# Binding an exposed strand of a trypanosome acetyltransferase

A strand at a protein's surface poses a chemical problem: its backbone needs hydrogen-bond partners, while the greasy and charged side chains around it each need suitable neighbours. Here that surface belongs to the N-acetyltransferase domain of alpha-tubulin N-acetyltransferase 1 from Trypanosoma cruzi. Every structure and outcome below is computed, and none is measured.

Target sequence: SQVALLPKLSLPDGVTVWDGTALEYERRCNNVDEHAVHLMQTINILGIRSKEAQCLNTVLTSVARLRENRQARVYLLCQDGYGVGILKMGVKKLFVTHPSYSSLVEIDPLCVLDFFVDTSFQRKGFGKTLFDAMLLNEGLNPGEVAIDRPSVKFLAFLQKYYGLVEYTPQSNNFVVFHRYF

Starting minibinder, 64 residues: MKRKIKVEVEVIEDPDDDPDKVYVRIRIYKNGNRPPIMSYIFRVKKENLEEEVKKAIEKLLKYV

Modelled complex:
């Protein structure tokens, strides 16, 4: 059971996309925007749960983090009024070994920086729903993203649903599949 | 000064997907600004398209 319960949102089932600019909304008039507060709470709680699930030392996804990086955005999956998963994307400049030349090349890929589906909703296809929505919204084929330090579980997910297998190990902890090139 | 809210709806057909379903992307813009303040992506049966888009817009506007 979870100690911090998620608030109920008015968002429809499916995936919404939010960046730091959209989340800079602050109450500057005497109105309380309950919807915005619950949305921000949801993003922050799911980010904490993602950190805990990955045993990380720091939270990767939060409203504060999104406000700090204008190129970052979070995909929020909602079901029955509750946030059930997040996928954080951002552009990174990377120096990676080219699979054909064995030399470093500079690329500016869109990267998966955090990916988490709540434990109660795992193995029900919600991860694929979230990832597919991102690919469609960004106009990308599956291999056209880089992945920041993917877990073994995440790599298995990518292989199962998108056939992404082959990559050259990199010193920077990002995975760039051979299909990117 | 008037406030402007633009709601953009795109129906996206994928020839490699179920012919009875489409993806829909809804983008909401405020005061002519880019980028949109939110985007929403969902998959729906064509027969339910109008009803589901209408319901989605009503819900999304609560965040505007």
């Amino acid at each position: 059971s979870q100690v911090a319960l998620l608030p109920k949102l008015s968002l429809p089932d499916g995936v919404t996309v939010w960046d730091g600019t959209a989340l800079e909304y602050e109450r500057r008039c005497n109105n309380v925007d309950e919807h915005a507060v619950h949305l921000m709470q949801t993003i922050n709680i799911l980010g904490i749960r993602s950190k805990e699930a990955q045993c990380l030392n720091t939270v990767l996804t939060s409203v504060a983090r999104l406000r700090e990086n204008r190129q970052a955005r979070v995909y929020l999956l909602c079901q029955d009024g509750y946030g059930v998963g997040i996928l954080k994307m951002g552009v990174k400049k990377l120096f990676v070994t080219h699979p054909s030349y064995s030399s470093l090349v500079e690329i500016d890929p869109l990267c998966v920086l955090d990916f988490f589906v709540d434990t109660s909703f795992q193995r029900k296809g919600f991860g694929k729903t979230l990832f597919d929505a991102m690919l469609l919204n960004e106009g990308l084929n599956p291999g056209e993203v880089a992945i920041d330090r993917p877990s073994v579980k995440f790599l298995a997910f990518l292989q199962k649903y998108y056939g992404l297998v082959e990559y050259t190990p990199q010193s920077n902890n990002f995975v760039v599949f051979h299909r990117y090139f | 000064m008037k406030r402007k809210i633009k709601v953009e709806v795109e129906v996206i057909e994928d020839p490699d997907d179920d012919p009875d379903k489409v993806y829909v992307r809804i983008r909401i813009y405020k005061n002519g600004n880019r980028p949109p303040i939110m985007s929403y992506i969902f998959r729906v049966k064509k027969e339910n398209l109008e009803e589901e888009v209408k319901k989605a817009i009503e819900k999304l506007l609560k965040y505007v």

The binder's third strand pairs with target Val15 and Val17. Its helix covers the target's Ser10–Pro12 loop and reaches His35, while its other strands meet target Leu136 and Asn137. Each round makes substitutions in the parent, the best binder so far.

## The binder's helix and neighbouring strands

What happens to binding when the binder carries p.Arg25Phe and p.Lys59Tyr? It probably deteriorates sharply. In the parent, Arg25 hydrogen-bonds to target Asn137, including its backbone, and Lys59 rests against target Ser10 and Pro12. Phenylalanine cannot supply those bonds, but the variant has no reliable pose to show which substitution matters.

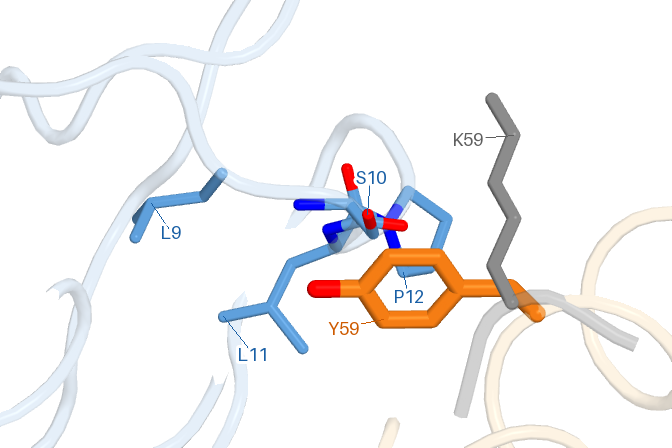
p.Lys59Tyr near target Ser10 and Pro12, with the variant laid onto the parent's pose; close-ups show old side chains gray, new ones orange and target residues blue. The close-ups each come from a single predicted structure, whose polar contacts are dashed; the discussion ignores those that don't recur across predictions.

What consequence do p.Ile12Trp and p.Tyr63Val have? Predicted binding becomes much weaker. Binder Ile12 normally touches target Leu136. Tyr63 lies against target Ser10, Leu11, Trp18, His35 and Leu39, and hydrogen-bonds to the Ser10 backbone. No dependable pose emerges; valine may be too short for that patch, or tryptophan too bulky for its own.

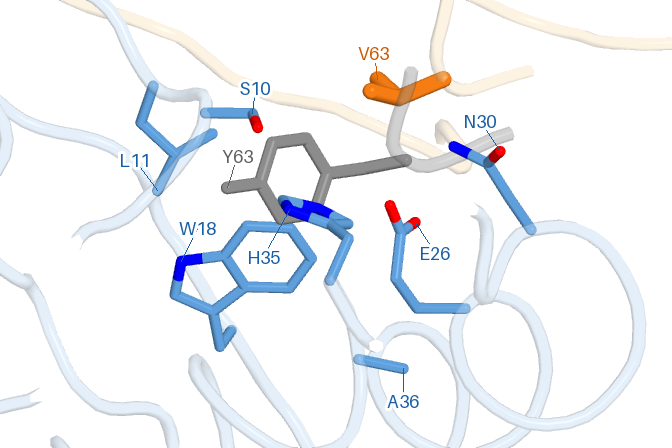
p.Tyr63Val with target Ser10, Leu11, Trp18 and His35.

Can the variant with p.Arg25Leu and p.Ala56Ile out-bind the parent? No, it is predicted to fall far short. Leu25 only grazes target Asn137, although binder Arg27 takes over the hydrogen bonding. Ile56 loses alanine's contact with target Pro12, as do binder Lys59 and Leu60, suggesting that the larger side chain displaces the helix.

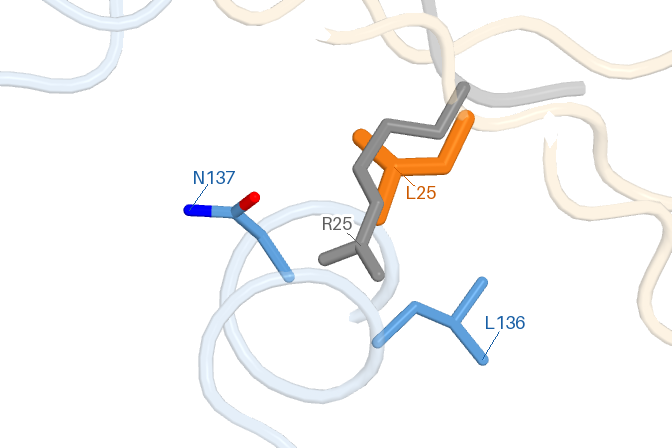
p.Arg25Leu beside target Leu136 and Asn137.

Would you expect p.Ser39Arg and p.Tyr63His to destabilise the complex? Yes, it is likely destabilised severely. Arg39 keeps serine's backbone pairing with target Val17 and adds a salt bridge to target Asp19. His63 still bonds to target Ser10 but leaves Leu11, Trp18 and Leu39. The new charge pair may not make up for that lost hydrophobic packing.

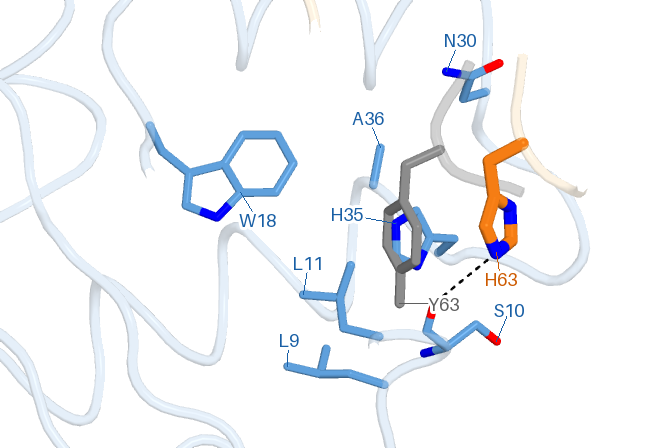
p.Tyr63His among target Ser10, Leu11, Trp18 and His35.

Would p.Met38Leu and p.Ala56Met hurt the binder's grip? Yes, they are predicted to weaken it greatly, and the complex cannot be modelled with confidence. The parent's Met38 sits against target Trp18, and Ala56 against Pro12. Crowding at position 56 is again plausible, though leucine's different shape could also contribute.

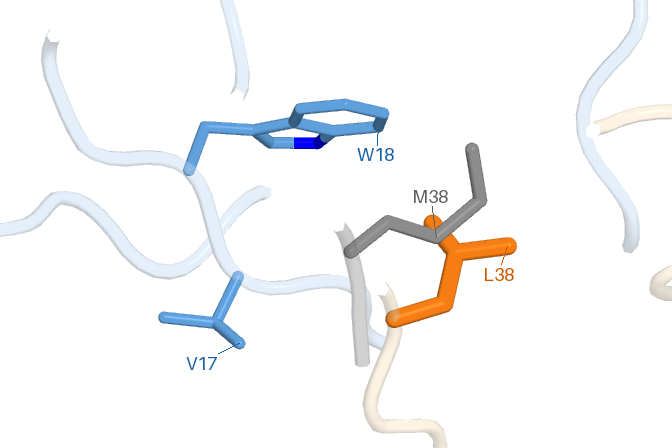
p.Met38Leu beside target Val17 and Trp18.

## The strand pairing and the Pro12 loop

Does the binder attach better after p.Ser39Glu and p.Tyr40Trp? No, it is expected to attach far less well. The parent's Tyr40 lies along target Pro12, Asp13, Gly14 and Thr16, hydrogen-bonding to the Asp13 backbone. Without a trustworthy pose, we can only suspect that tryptophan overfills this space or that target Asp19 repels Glu39.

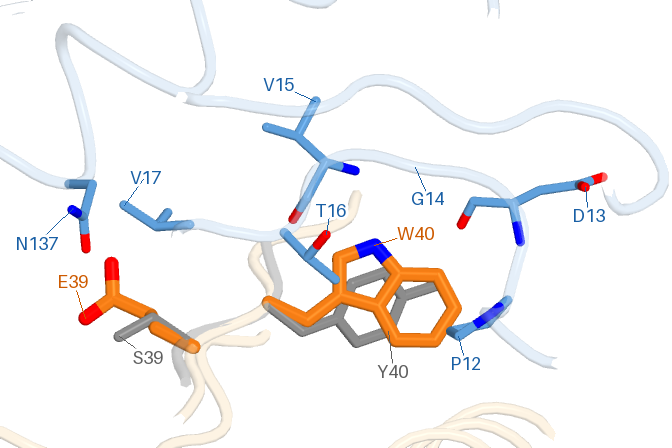
p.Tyr40Trp and p.Ser39Glu along target Pro12 to Val17, with the variant laid onto the parent's pose.

What happens to binding with p.Tyr40His and p.Ala56Met? It probably deteriorates badly, and the binder's placement is uncertain. Both original residues touch target Pro12. Histidine offers a smaller, more polar ring, but Met56 has already appeared in a poor variant, so histidine cannot be judged separately.

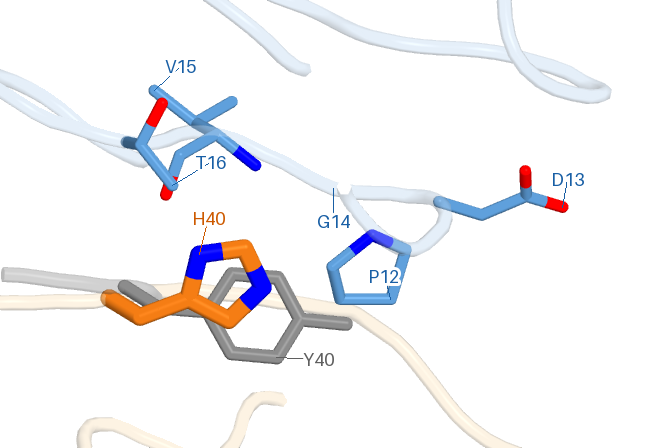
p.Tyr40His beside target Pro12 to Thr16.

What consequence do p.Tyr40Phe and p.Tyr63Phe have? Essentially none; predicted binding is about unchanged. Phe40 gives up the hydrogen bond to target Asp13 but keeps its packing and adds Val15. Phe63 loses the Ser10 bond and leaves target Leu11, Trp18 and Leu39, while meeting Asn30. Either both hydroxyls matter little or a gain offsets a loss. The parent stays.

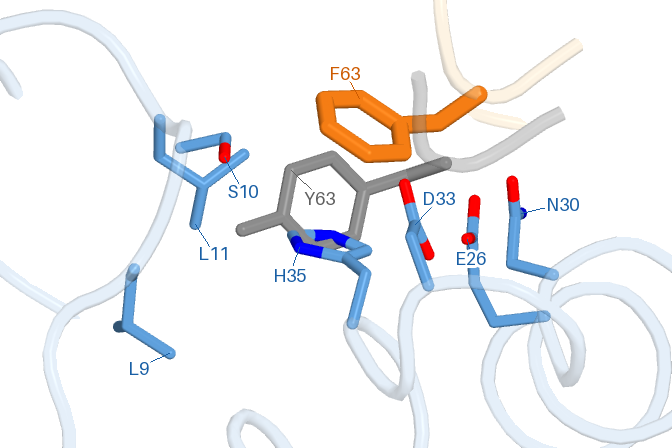
p.Tyr63Phe near target Ser10, Leu11, Asn30 and His35.

Can p.Arg27Gln with p.Tyr40Glu out-bind the parent? No, the prediction falls far short and gives no credible pose. Binder Arg27 only brushes target Asn137, so suspicion falls more on Glu40, which replaces a well-packed ring with a negative charge near target Asp13.

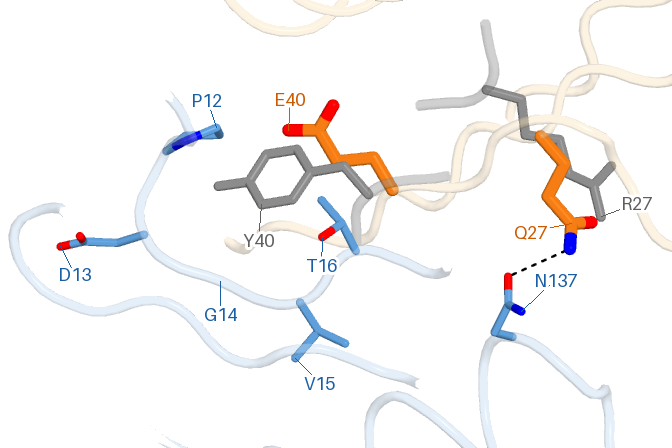
p.Tyr40Glu and p.Arg27Gln with target Pro12 to Thr16 and Asn137.

Would you expect p.Ile37Leu and p.Tyr40Phe to destabilise the complex? No, it is likely stabilised. Ile37 scarcely reaches target Trp18 and Ala22, whereas Leu37 settles against Ala22. Phe40 again spans target Pro12 to Thr16, this time with binder Tyr63 intact. Better nonpolar fit may explain the gain, though neither substitution is tested alone. Both carry forward in the new parent.

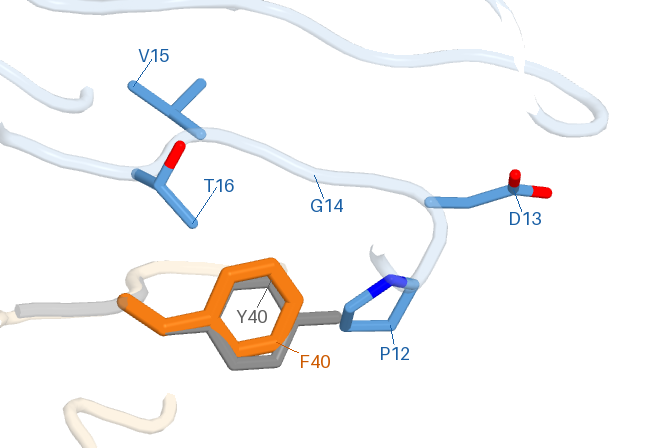
p.Tyr40Phe along target Pro12 to Thr16.

## The polar edges of the site

Would p.Arg25Gln and p.Ala56Tyr hurt the binder's grip? Yes, they should weaken it drastically, by a prediction that leaves the pose unresolved. Glutamine can hydrogen-bond but may lack arginine's reach to target Asn137, while tyrosine puts a large ring where alanine fits against target Pro12.

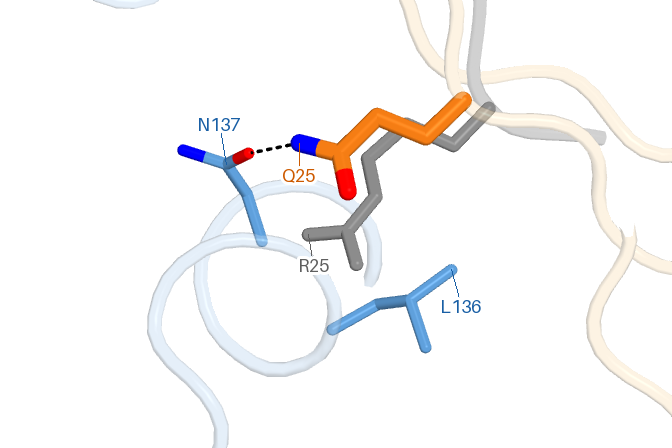
p.Arg25Gln near target Leu136 and Asn137.

Does the binder attach better after p.Asn33Arg and p.Met38Ile? Yes, it is predicted to attach better. Asn33, in a binder loop, has no lasting target contact; Arg33 forms a salt bridge with target Asp19 and a hydrogen bond to Thr21. Ile38 keeps methionine's contact with target Trp18, and its beta-branched shape generally suits strands. Either could help, and both pass into the new parent.

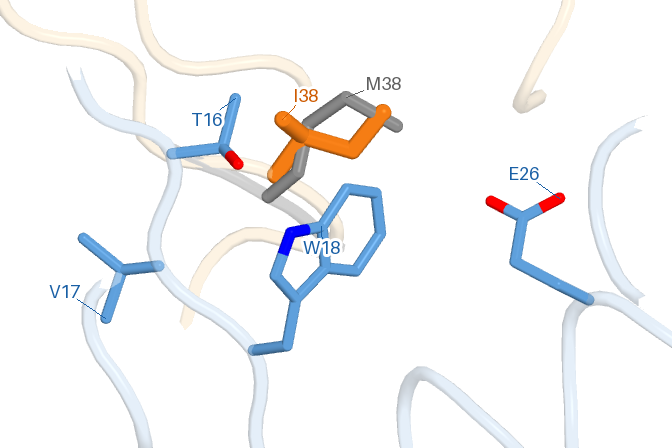
p.Met38Ile near target Thr16, Val17, Trp18 and Glu26.

What happens to binding with p.Arg33Lys and p.Ser39Thr? It probably stays level, so the parent is retained. Thr39 preserves serine's contacts with target Val17. Lys33 loses target Asp19 and Thr21, and binder Tyr63 slips off Trp18. The contacts do not explain the tie: perhaps the salt bridge is worth little, or threonine compensates.

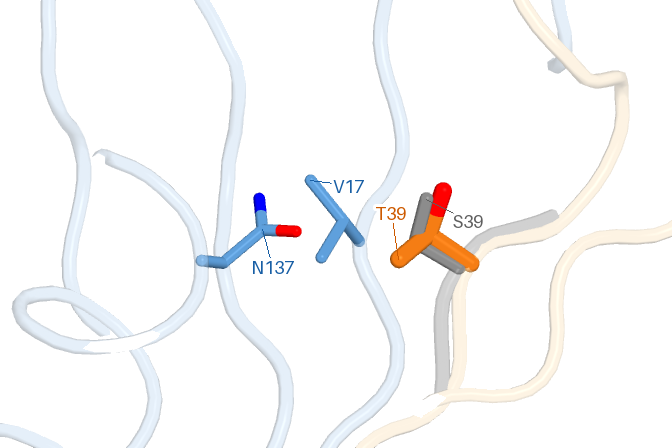
p.Ser39Thr beside target Val17 and Asn137.

## Packing on either side of the paired strands

What consequence do p.Ile41Val and p.Leu60Glu have? Predicted binding becomes far weaker, with no convincing pose. The parent's Ile41 pairs with the backbone of target Val15 and nestles against Ala133 and Asn137, while Leu60 covers Pro12. Valine trims the first contact, and glutamate brings charge to the second, which plausibly costs more.

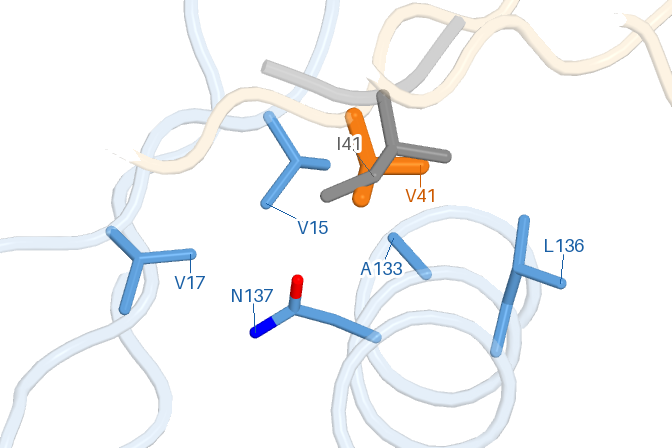
p.Ile41Val among target Val15, Ala133, Leu136 and Asn137.

Can p.Ser39Gly with p.Leu60Ser out-bind the parent? No, it is expected to fall far short, and its position on the target is unclear. Glycine's flexibility may loosen the pairing with target Val17, while serine removes leucine's hydrophobic cover from target Pro12.

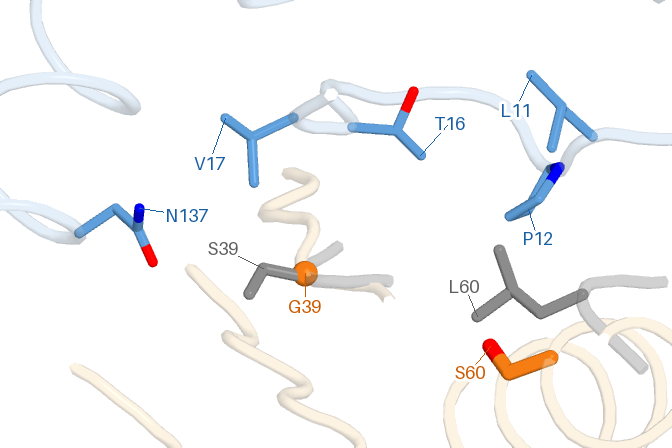
p.Ser39Gly and p.Leu60Ser with target Leu11, Pro12, Thr16 and Val17.

Would you expect p.Ile41Phe and p.Tyr63Lys to destabilise the complex? Yes, it is likely destabilised heavily. Phe41 keeps isoleucine's contacts and adds packing on target Val15 and Leu136. Lys63 forms a salt bridge with target Glu26 but abandons Ser10, Trp18 and Leu39. Binder Arg25 also loses its bonds to Asn137, and Arg33 its bridge to Asp19, suggesting that the new contacts disturb the wider fit.

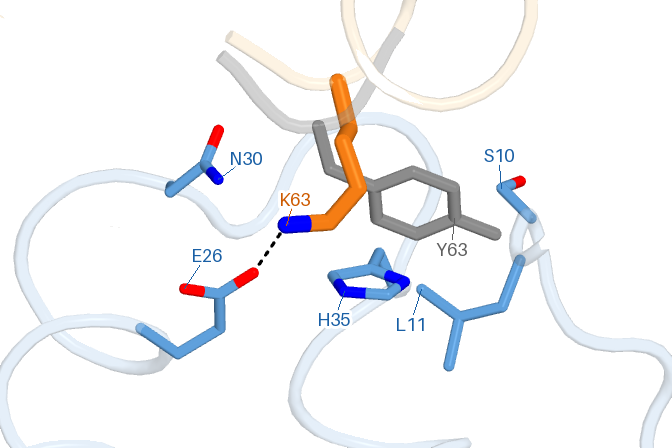
p.Tyr63Lys near target Ser10, Leu11, Glu26 and His35, with the parent laid onto the variant's pose.

## What this target wants

The best design carries p.Asn33Arg, p.Ile37Leu, p.Met38Ile and p.Tyr40Phe. It is predicted to bind far better than the start, with a confidently modelled interface.

Final sequence: MKRKIKVEVEVIEDPDDDPDKVYVRIRIYKNGRRPPLISFIFRVKKENLEEEVKKAIEKLLKYV

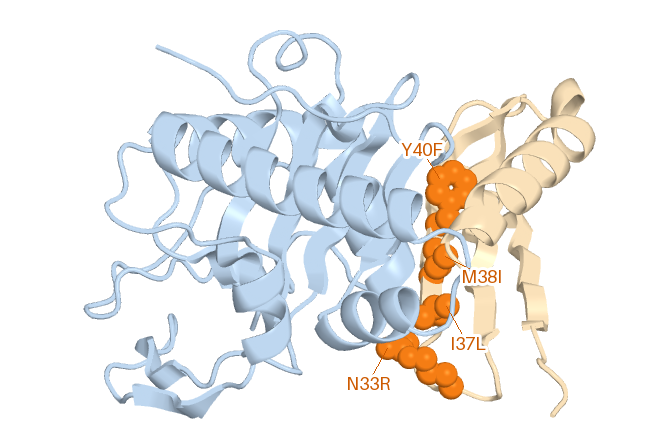
The final complex, with the target pale blue, the binder pale orange and side chains that differ from the start as orange spheres.

Because substitutions come in pairs, preferences at single positions remain inferences. The predictions favor an intact strand pairing, with binder serine or threonine at 39 against target Val17 and isoleucine at 41 against Val15. Around it they favor fitted hydrophobic side chains: Leu37 on target Ala22, Ile38 on Trp18, and Phe40, Ala56 and Leu60 around Pro12. Binder position 63 appears to need tyrosine or phenylalanine near target His35. At the edges, they favor keeping Arg25 for target Asn137, while Arg33 suits target Asp19 but seems replaceable.

The predictions argue against enlarging Ala56, making Leu60 polar, putting glycine or charge at 39, or straying from tyrosine and phenylalanine at 40 and 63. They do not favor trading established packing for a new salt bridge.